# Design review: a minibinder against the FMN reductase RutF

The binder covers a patch of RutF, the NADH-dependent FMN reductase from Acetobacteraceae, centered on a short helix with exposed alanine, valine and histidine side chains. A glycine-rich loop lies to one side. On the other are a loop arginine and a pair of strands joined by a turn.

Target sequence: MPDRLPLPKHVFRDAMARLASAVTIVTTDGAGGRHGFTASAVCSVSDDPATLLVCVNRSASTHAHLVANGLLGINILTHDQESLSTLFGSSRHDMETRFAAGRWKRGEIGMPLLVDALVSMECRIAQMQEVGTHTVMFVEPLCAEFLRSDISGLVWFDRAYRRA

Starting binder, 63 residues: MSEAERRHLQGWLRQLRLARPLADKEIAYLIRRGASPEDVEAYRRFNEKNIDQPIREVEAELA

Here is the predicted structure of the unmutated complex.
Amino acid sequence: MPDRLPLPKHVFRDAMARLASAVTIVTTDGAGGRHGFTASAVCSVSDDPATLLVCVNRSASTHAHLVANGLLGINILTHDQESLSTLFGSSRHDMETRFAAGRWKRGEIGMPLLVDALVSMECRIAQMQEVGTHTVMFVEPLCAEFLRSDISGLVWFDRAYRRA
Amino acid sequence: MSEAERRHLQGWLRQLRLARPLADKEIAYLIRRGASPEDVEAYRRFNEKNIDQPIREVEAELA
Repeated sequence: MPDRLPLPKHVFRDAMARLASAVTIVTTDGAGGRHGFTASAVCSVSDDPATLLVCVNRSASTHAHLVANGLLGINILTHDQESLSTLFGSSRHDMETRFAAGRWKRGEIGMPLLVDALVSMECRIAQMQEVGTHTVMFVEPLCAEFLRSDISGLVWFDRAYRRA
Repeated sequence: MSEAERRHLQGWLRQLRLARPLADKEIAYLIRRGASPEDVEAYRRFNEKNIDQPIREVEAELA
């Protein structure tokens, strides 16, 4: 085992800025109302069973609602949805303001789904693992809607939006 | 455990404790929406596994 310190935060953030990531909006709904936030820390885990992960900062106001609701929506964004991504990614905007932008519907399981998303999925949270400042949520997609075709996805790369 | 590890566990415990009253409201909400007794019980099991048990485990680790 190497006897070295972990990377400094700024070095790690610079390295991760170069890992191109699809941009999503993660949503939930329940007794506390609709909540949602912009997430790019999303990764496929398995296709048998279908599983993906979402990493959620515990400082995010949506976090406790995800834990309590046990269900979430994942809305994969198209390249023309940068403003929606920025809105859901800023703590300056309350949930009423966030959800007033864009067109939202209730999915089959009751999660807020973006009507114009590239793909929307409704998922059950199967497991949560705390890691440092974040919770890794392993989720099982139960429903999927392929809402737009022949359009590029939204990517976050080098601290800027790009089209896939 | 290190100071950083303790700080992160405290943050996790805070989040679990914030989720607890929301989970209580969720049961009433599910019943009002006509959820079956089976669905309500499945949610209670989810709460035990993902909220209540983790609270006890983290409290024990921080003790």

The binder's first helix supplies most of the starting interface. Its His8, Trp12 and Gln15 gather around target Arg58, its Ala19 and Leu22 lie against the short helix, and its Glu26 and Tyr29 reach the loop at target Ala31. The second helix adds Tyr43, Phe46, Asn50 and Ile51.

Every structure and outcome here is a computed prediction, with no laboratory measurement behind it. Each mutant is made from, and compared with, the current lead, which at first is the starting binder.

## His8Phe

If His8Phe is tested, it is expected to come out far behind the current lead. Binder His8 rests against target Gly132, and its backbone hydrogen-bonds to target Arg58. With phenylalanine the binder has no reliable placement. A wholly nonpolar ring may be a poor neighbor for the charged arginine and the exposed turn.

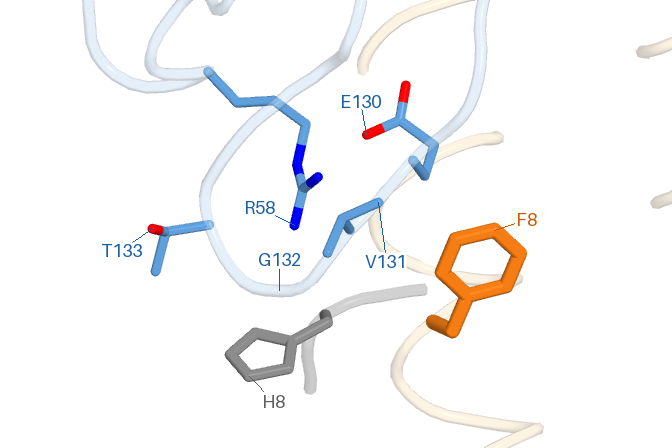
His8Phe, with the old side chain in gray, the new one in orange, and target residues including Arg58, Glu130 and Gly132 in blue. Here and below, any dashes link polar atoms that lie close in one sampled model; some don't hold up in repeat predictions, and the text doesn't count them.

## Trp12Tyr

For the Trp12Tyr mutant, predicted binding shows a large loss relative to the current lead. The tryptophan spans target Arg58, His63, Glu130 and Thr135, linking loop, helix and strands. The mutant cannot be docked with confidence, which suggests that tyrosine's smaller ring covers too little of this junction.

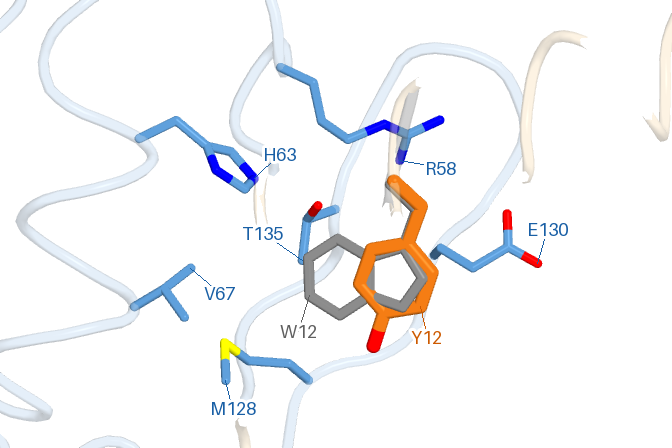
Trp12Tyr laid onto the earlier design's pose, among target Arg58, His63, Val67, Met128, Glu130 and Thr135.

## Leu22Phe

If the binder undergoes Leu22Phe, its complex is predicted to form much less readily. Leucine fits against Ala64, His65 and Ala68 of the target helix, whereas the phenylalanine mutant finds no dependable binding mode. Both side chains are hydrophobic, so the ring's size or shape is the likely problem.

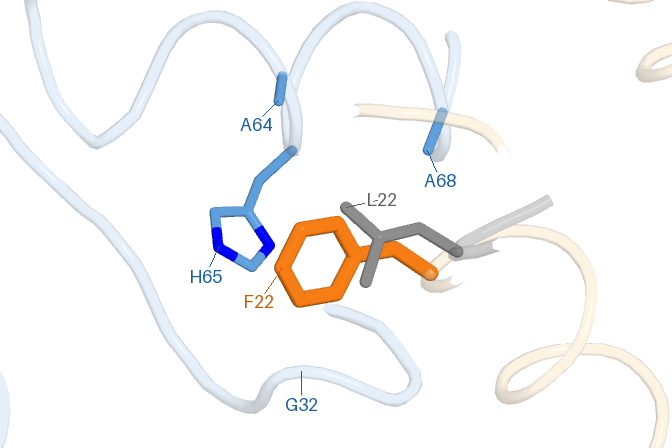
Leu22Phe beside target Gly32, Ala64, His65 and Ala68.

## Glu26Asp

Introduced into this binder, Glu26Asp is a major setback for modelled binding. Glutamate hydrogen-bonds to the backbone of target Ala31, and with aspartate the whole arrangement becomes uncertain. The charge is the same, but a side chain one carbon shorter may hold it where it cannot pair well with the loop.

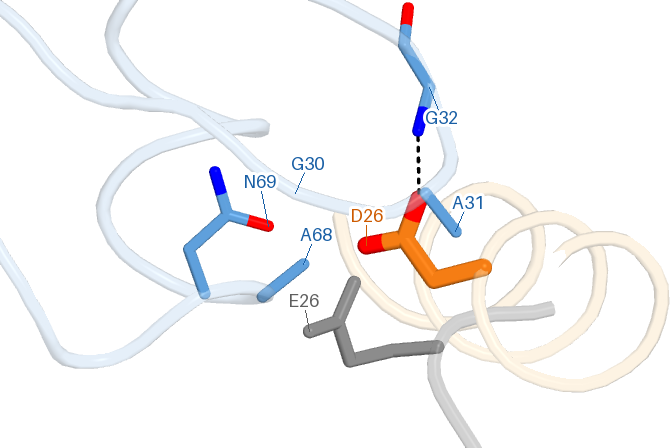
Glu26Asp near target Gly30, Ala31, Gly32, Ala68 and Asn69.

## Leu18Tyr

The short version for Leu18Tyr: much worse predicted binding. Binder Leu18 only grazes target Ala64, yet the mutant yields no trustworthy complex. So slight a contact does not explain so large a loss.

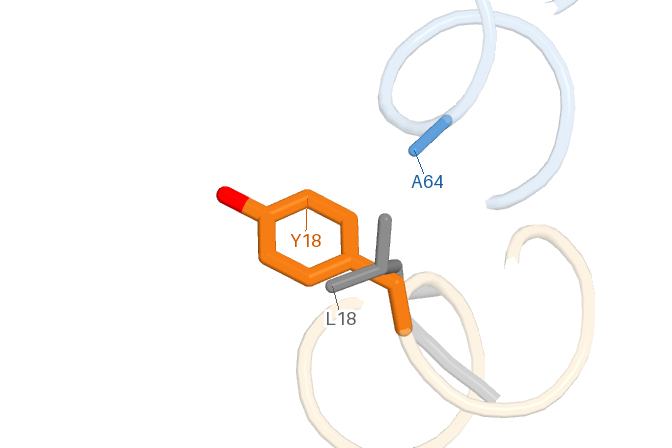
Leu18Tyr opposite target Ala64.

## Leu22Ala

The computed outcome of Leu22Ala is a strongly destabilized complex. Alanine lacks the branched end with which leucine meets target Ala64, His65 and Ala68, and the binder no longer settles in a clear position. Together with the phenylalanine result, this points to a site that needs filling with a particular shape.

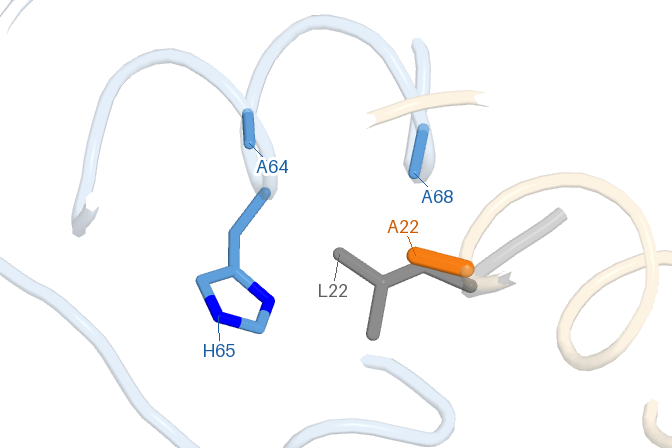
Leu22Ala facing target Ala64, His65 and Ala68.

## Glu26Tyr

Put to the test, Glu26Tyr is predicted to fall behind the current lead. The hydrogen bond to the target's Ala31 backbone gives way to ring contacts with its Gly30 and Asn69, and binder Tyr29 loses touch with target Ala31. The added surface apparently does not repay those losses.

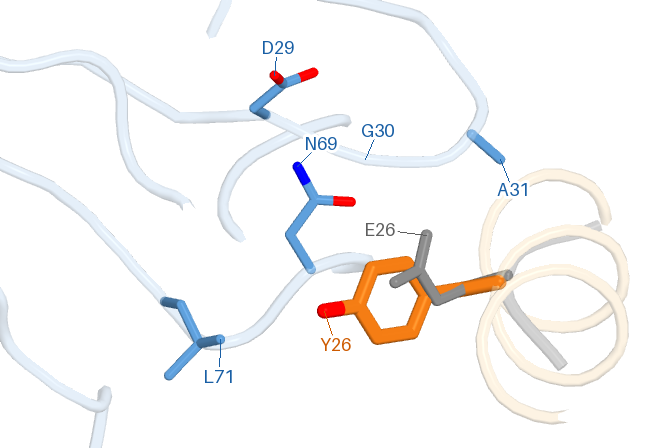
Glu26Tyr with target Asp29, Gly30, Ala31, Asn69 and Leu71.

## Tyr29His

For Tyr29His, computed binding is about at parity with the current lead. Tyrosine lies across target Gly30 and Ala31, while histidine only brushes the alanine. Full coverage of the loop by this ring seems to matter little. The starting binder remains the current lead.

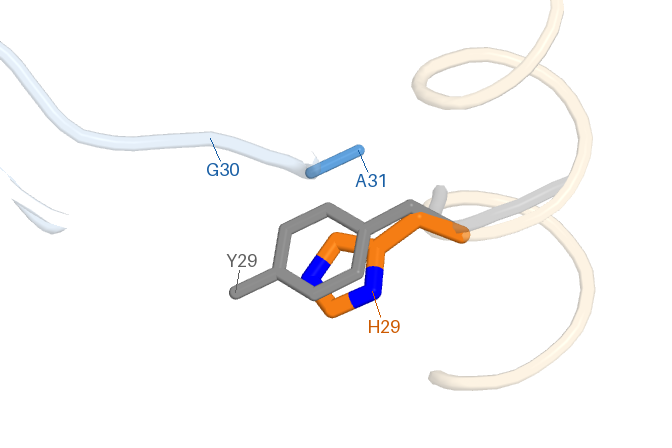
Tyr29His next to target Gly30 and Ala31.

## His8Asp

With His8Asp, the complex is expected to form more readily. Aspartate keeps the contact with target Gly132 and forms a salt bridge to target Arg58, where histidine offers a backbone hydrogen bond. Nearby, binder Trp12 trades target Thr135 for Val67, and binder Gln15 loses its hydrogen bond to the target's Ala64 backbone. The new charge pair is the most plausible source of the gain, and this mutant becomes the current lead.

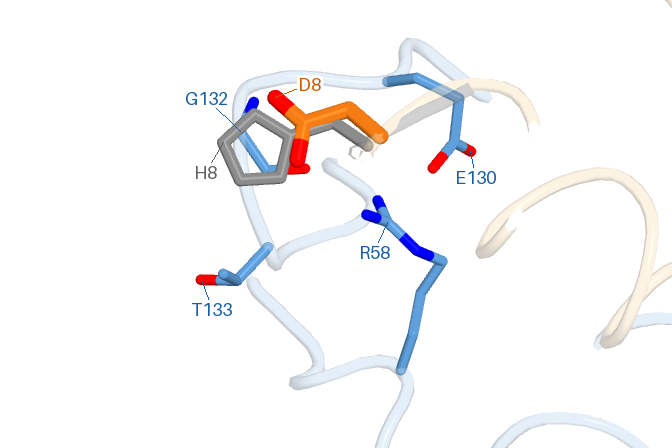
His8Asp among target Arg58, Glu130, Gly132 and Thr133.

## Tyr29Arg

Added to the Asp8 binder, Tyr29Arg is a predicted improvement for binding. Arginine lies along target Gly30 and Ala31 much as tyrosine does, and it brings a positive charge near target Arg106, which would ordinarily be unfavorable. These contacts do not account for the gain. Arg29 is carried forward with Asp8.

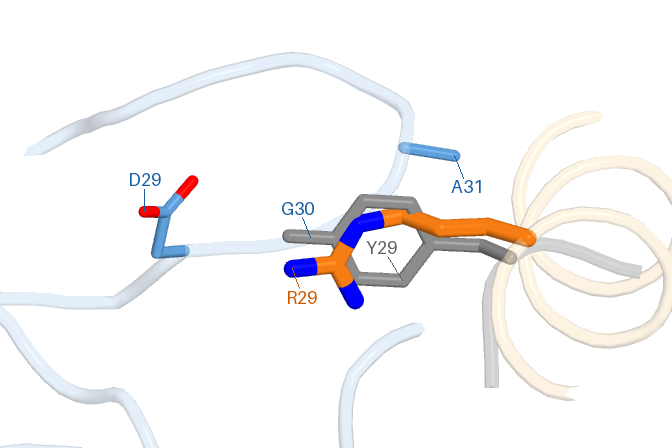
Tyr29Arg alongside target Asp29, Gly30 and Ala31.

## Asp8Glu

In brief, Asp8Glu is expected to leave binding about the same. The longer acid gives up the salt bridge and backbone hydrogen bond to target Arg58. It lies instead against target Glu130, Val131 and Gly132, hydrogen-bonding to the glycine's backbone. The new interactions may roughly offset the lost ones, and the current lead keeps Asp8.

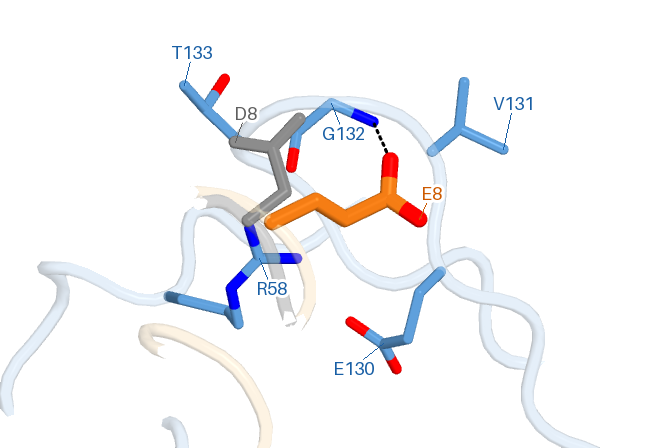
Asp8Glu with target Arg58 and the stretch from Glu130 to Thr133.

## Glu26Asn

The modelled outcome of Glu26Asn is a more stable complex. Asparagine preserves the hydrogen bond to the target's Ala31 backbone and adds another to its Asn69, although binder Leu22 slips off target Ala64. An amide is uncharged and can both donate and accept hydrogen bonds, which may be why it suits a site where the similarly sized aspartate fares badly. Asn26 joins Asp8 and Arg29 in the current lead.

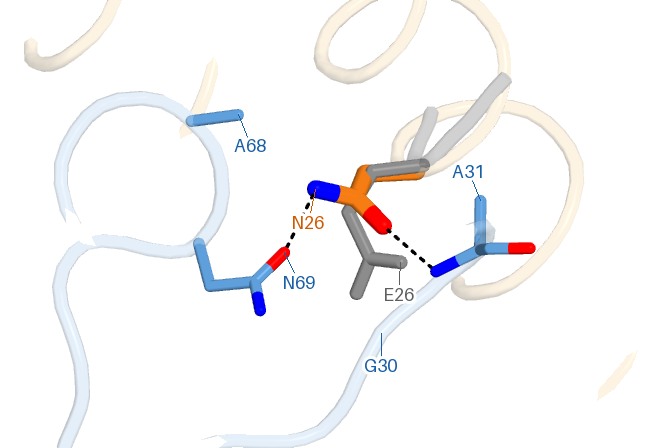
Glu26Asn near target Gly30, Ala31, Ala68 and Asn69.

## Asp8His

If the reversion Asp8His is tested, it is expected to trail the current lead. Histidine retains the backbone hydrogen bond to target Arg58 and the contact with target Gly132, but the salt bridge disappears. Binder Gln15 regains its bond to the target's Ala64 backbone without rescuing the result, which supports the idea that the charge pair matters.

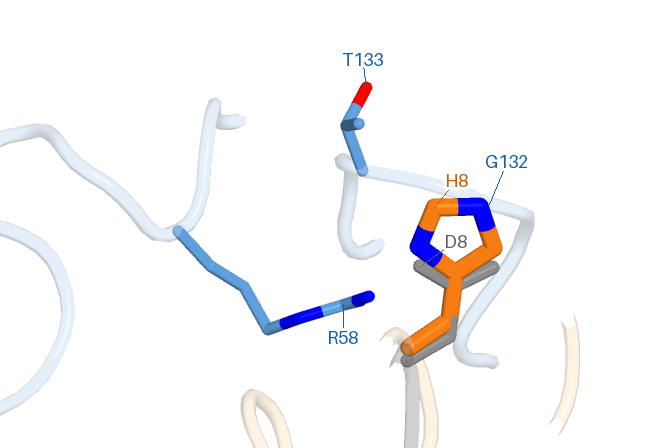
Asp8His beside target Arg58, Gly132 and Thr133.

## Ala19Pro

Binding computed for the Ala19Pro mutant shows a large loss against the current lead. Proline keeps alanine's contacts with target Val67 and Ala68 and adds Ala64. Binder Ala23 now meets target Ala68, and binder Phe46 reaches target Ile125 and Met128. However, binder Asp8 loses its hold on target Arg58 and Gly132, salt bridge included. Proline cannot donate a helical backbone hydrogen bond, so it probably distorts the first helix and draws its beginning away from the target.

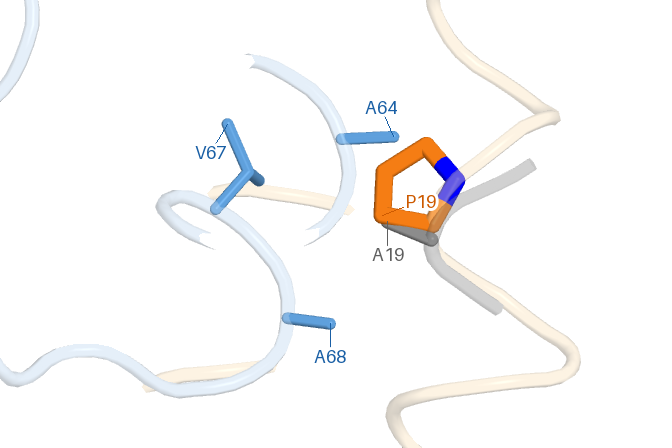
Ala19Pro facing target Ala64, Val67 and Ala68.

## Leu22Ala in the His8Asp+Glu26Asn+Tyr29Arg binder

If the current lead undergoes Leu22Ala, the complex is predicted to form far less readily. Leucine here rests on target His65 and Ala68, and trimming it again leaves the binder's position unresolved. The mutations adopted elsewhere do not appear to make it dispensable.

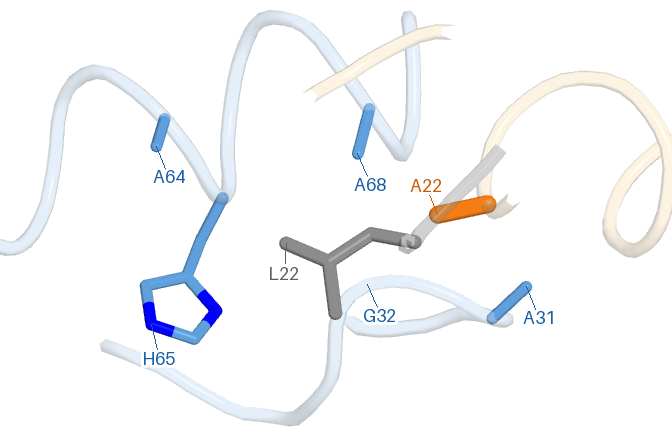
Leu22Ala with target Ala31, Gly32, Ala64, His65 and Ala68.

## Leu22Lys

In this binder, Leu22Lys is a severe setback for predicted binding. No convincing complex emerges once lysine replaces the leucine against target His65 and Ala68. Lysine has the reach, but it is unbranched, and its charge is probably costly to shield from water here.

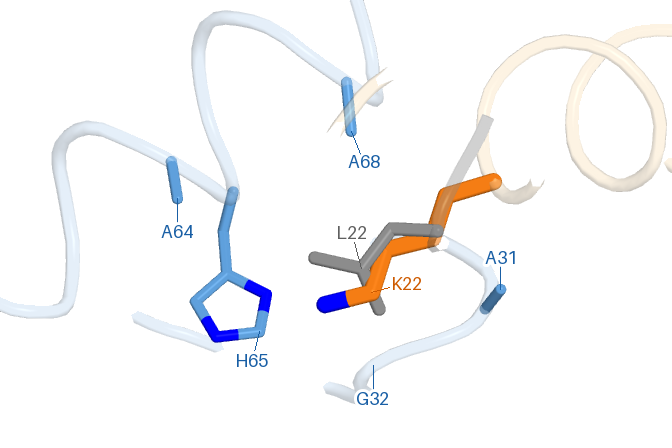
Leu22Lys near target Ala31, Gly32, Ala64, His65 and Ala68.

## Leu22Val

The short version for Leu22Val: binding is expected to be much worse. Valine still touches target Ala68 but no longer reaches His65. Binder Ala23 gains contact with target Ala68, while binder Tyr43 loses its hydrogen bond to that residue's backbone and binder Trp12 parts from target Met128. A shorter side chain, also less suited to a helix, seems to shift how the whole binder sits.

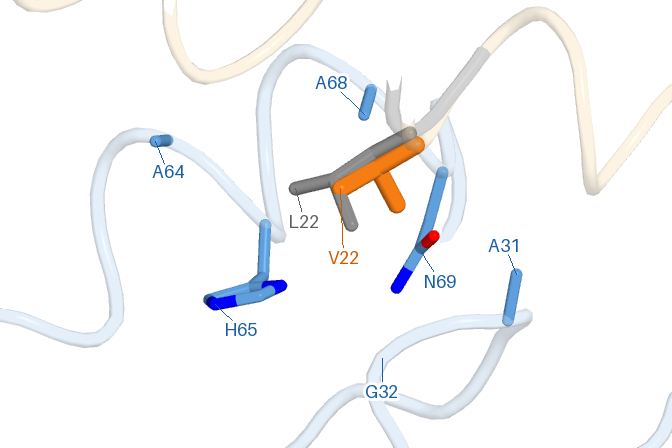
Leu22Val among target residues including Ala64, His65, Ala68 and Asn69.

## Lys25Tyr

The predicted effect of Lys25Tyr is to destabilize the complex greatly. Lysine only skims target Ala31, and tyrosine leans on it more fully. Binder Gln15, Ala23 and Phe46 also gain interactions, with target Ala64, Ala68 and Ile125 respectively. Against that, binder Arg29 leaves target Gly30, and binder Tyr43 loses its hydrogen bond to the target's Ala68 backbone. The ring may push the binder into a poorer seating, though the contacts do not clearly explain the size of the loss.

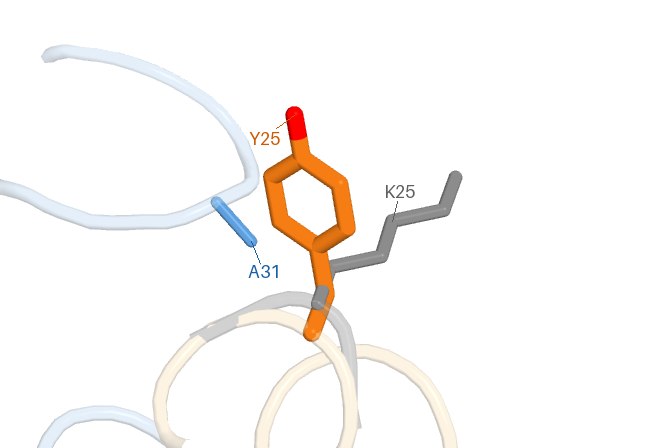
Lys25Tyr opposite target Ala31.

## Arg29Gln

If Arg29Gln is tested, it is expected to come out about level with the current lead. Glutamine stays against target Ala31 and lets go of Gly30. Neither the glycine contact nor the positive charge appears essential, and the current lead keeps Arg29.

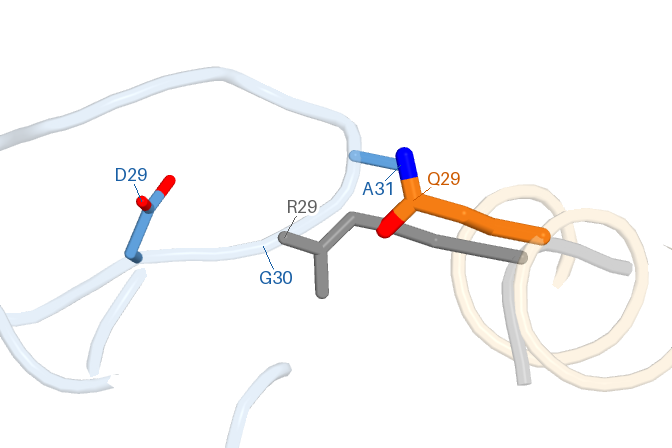
Arg29Gln next to target Asp29, Gly30 and Ala31.

## His8Asp+Glu26Asn+Tyr29Arg

The best design overall carries His8Asp+Glu26Asn+Tyr29Arg. It is predicted to bind far better than the starting binder, and its interface is modelled with confidence.

Final sequence: MSEAERRDLQGWLRQLRLARPLADKNIARLIRRGASPEDVEAYRRFNEKNIDQPIREVEAELA

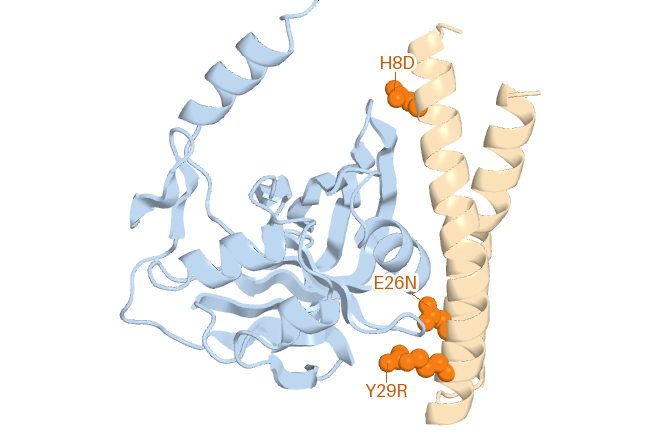
The whole final complex, with the target in pale blue, the binder in pale orange, and the side chains of binder Asp8, Asn26 and Arg29 as orange spheres.

## What RutF wants from a binder

The predictions favor a closely fitted hydrophobic center flanked by polar anchors. Binder position 12 prefers tryptophan to tyrosine, its broad ring covering target Arg58, His63, Val67, Met128 and Glu130. Position 22 favors leucine against target His65 and Ala68, with the smaller, aromatic and charged replacements all faring far worse.

At binder position 8, the predictions favor an acid: aspartate pairs with target Arg58, and glutamate does about as well through the neighboring turn. At position 26 they favor asparagine, which links the target's Ala31 backbone and Asn69. Position 29 is more tolerant, with arginine ahead of tyrosine and glutamine comparable to arginine.

Binder Gln15 hydrogen-bonds to target Arg58 and His63, while binder Tyr43, Phe46, Asn50 and Ile51 meet target Ala68, Gly70, Met128 and Val67 respectively. These positions are untested, as is binder Arg33, which sits near the like charge of target Arg106.

The predictions argue against proline at binder position 19, phenylalanine at 8, aspartate or tyrosine at 26, and tyrosine at the lightly engaged positions 18 and 25. Extra contact is a poor guide on this surface when it comes at the expense of an existing salt bridge or hydrogen bond.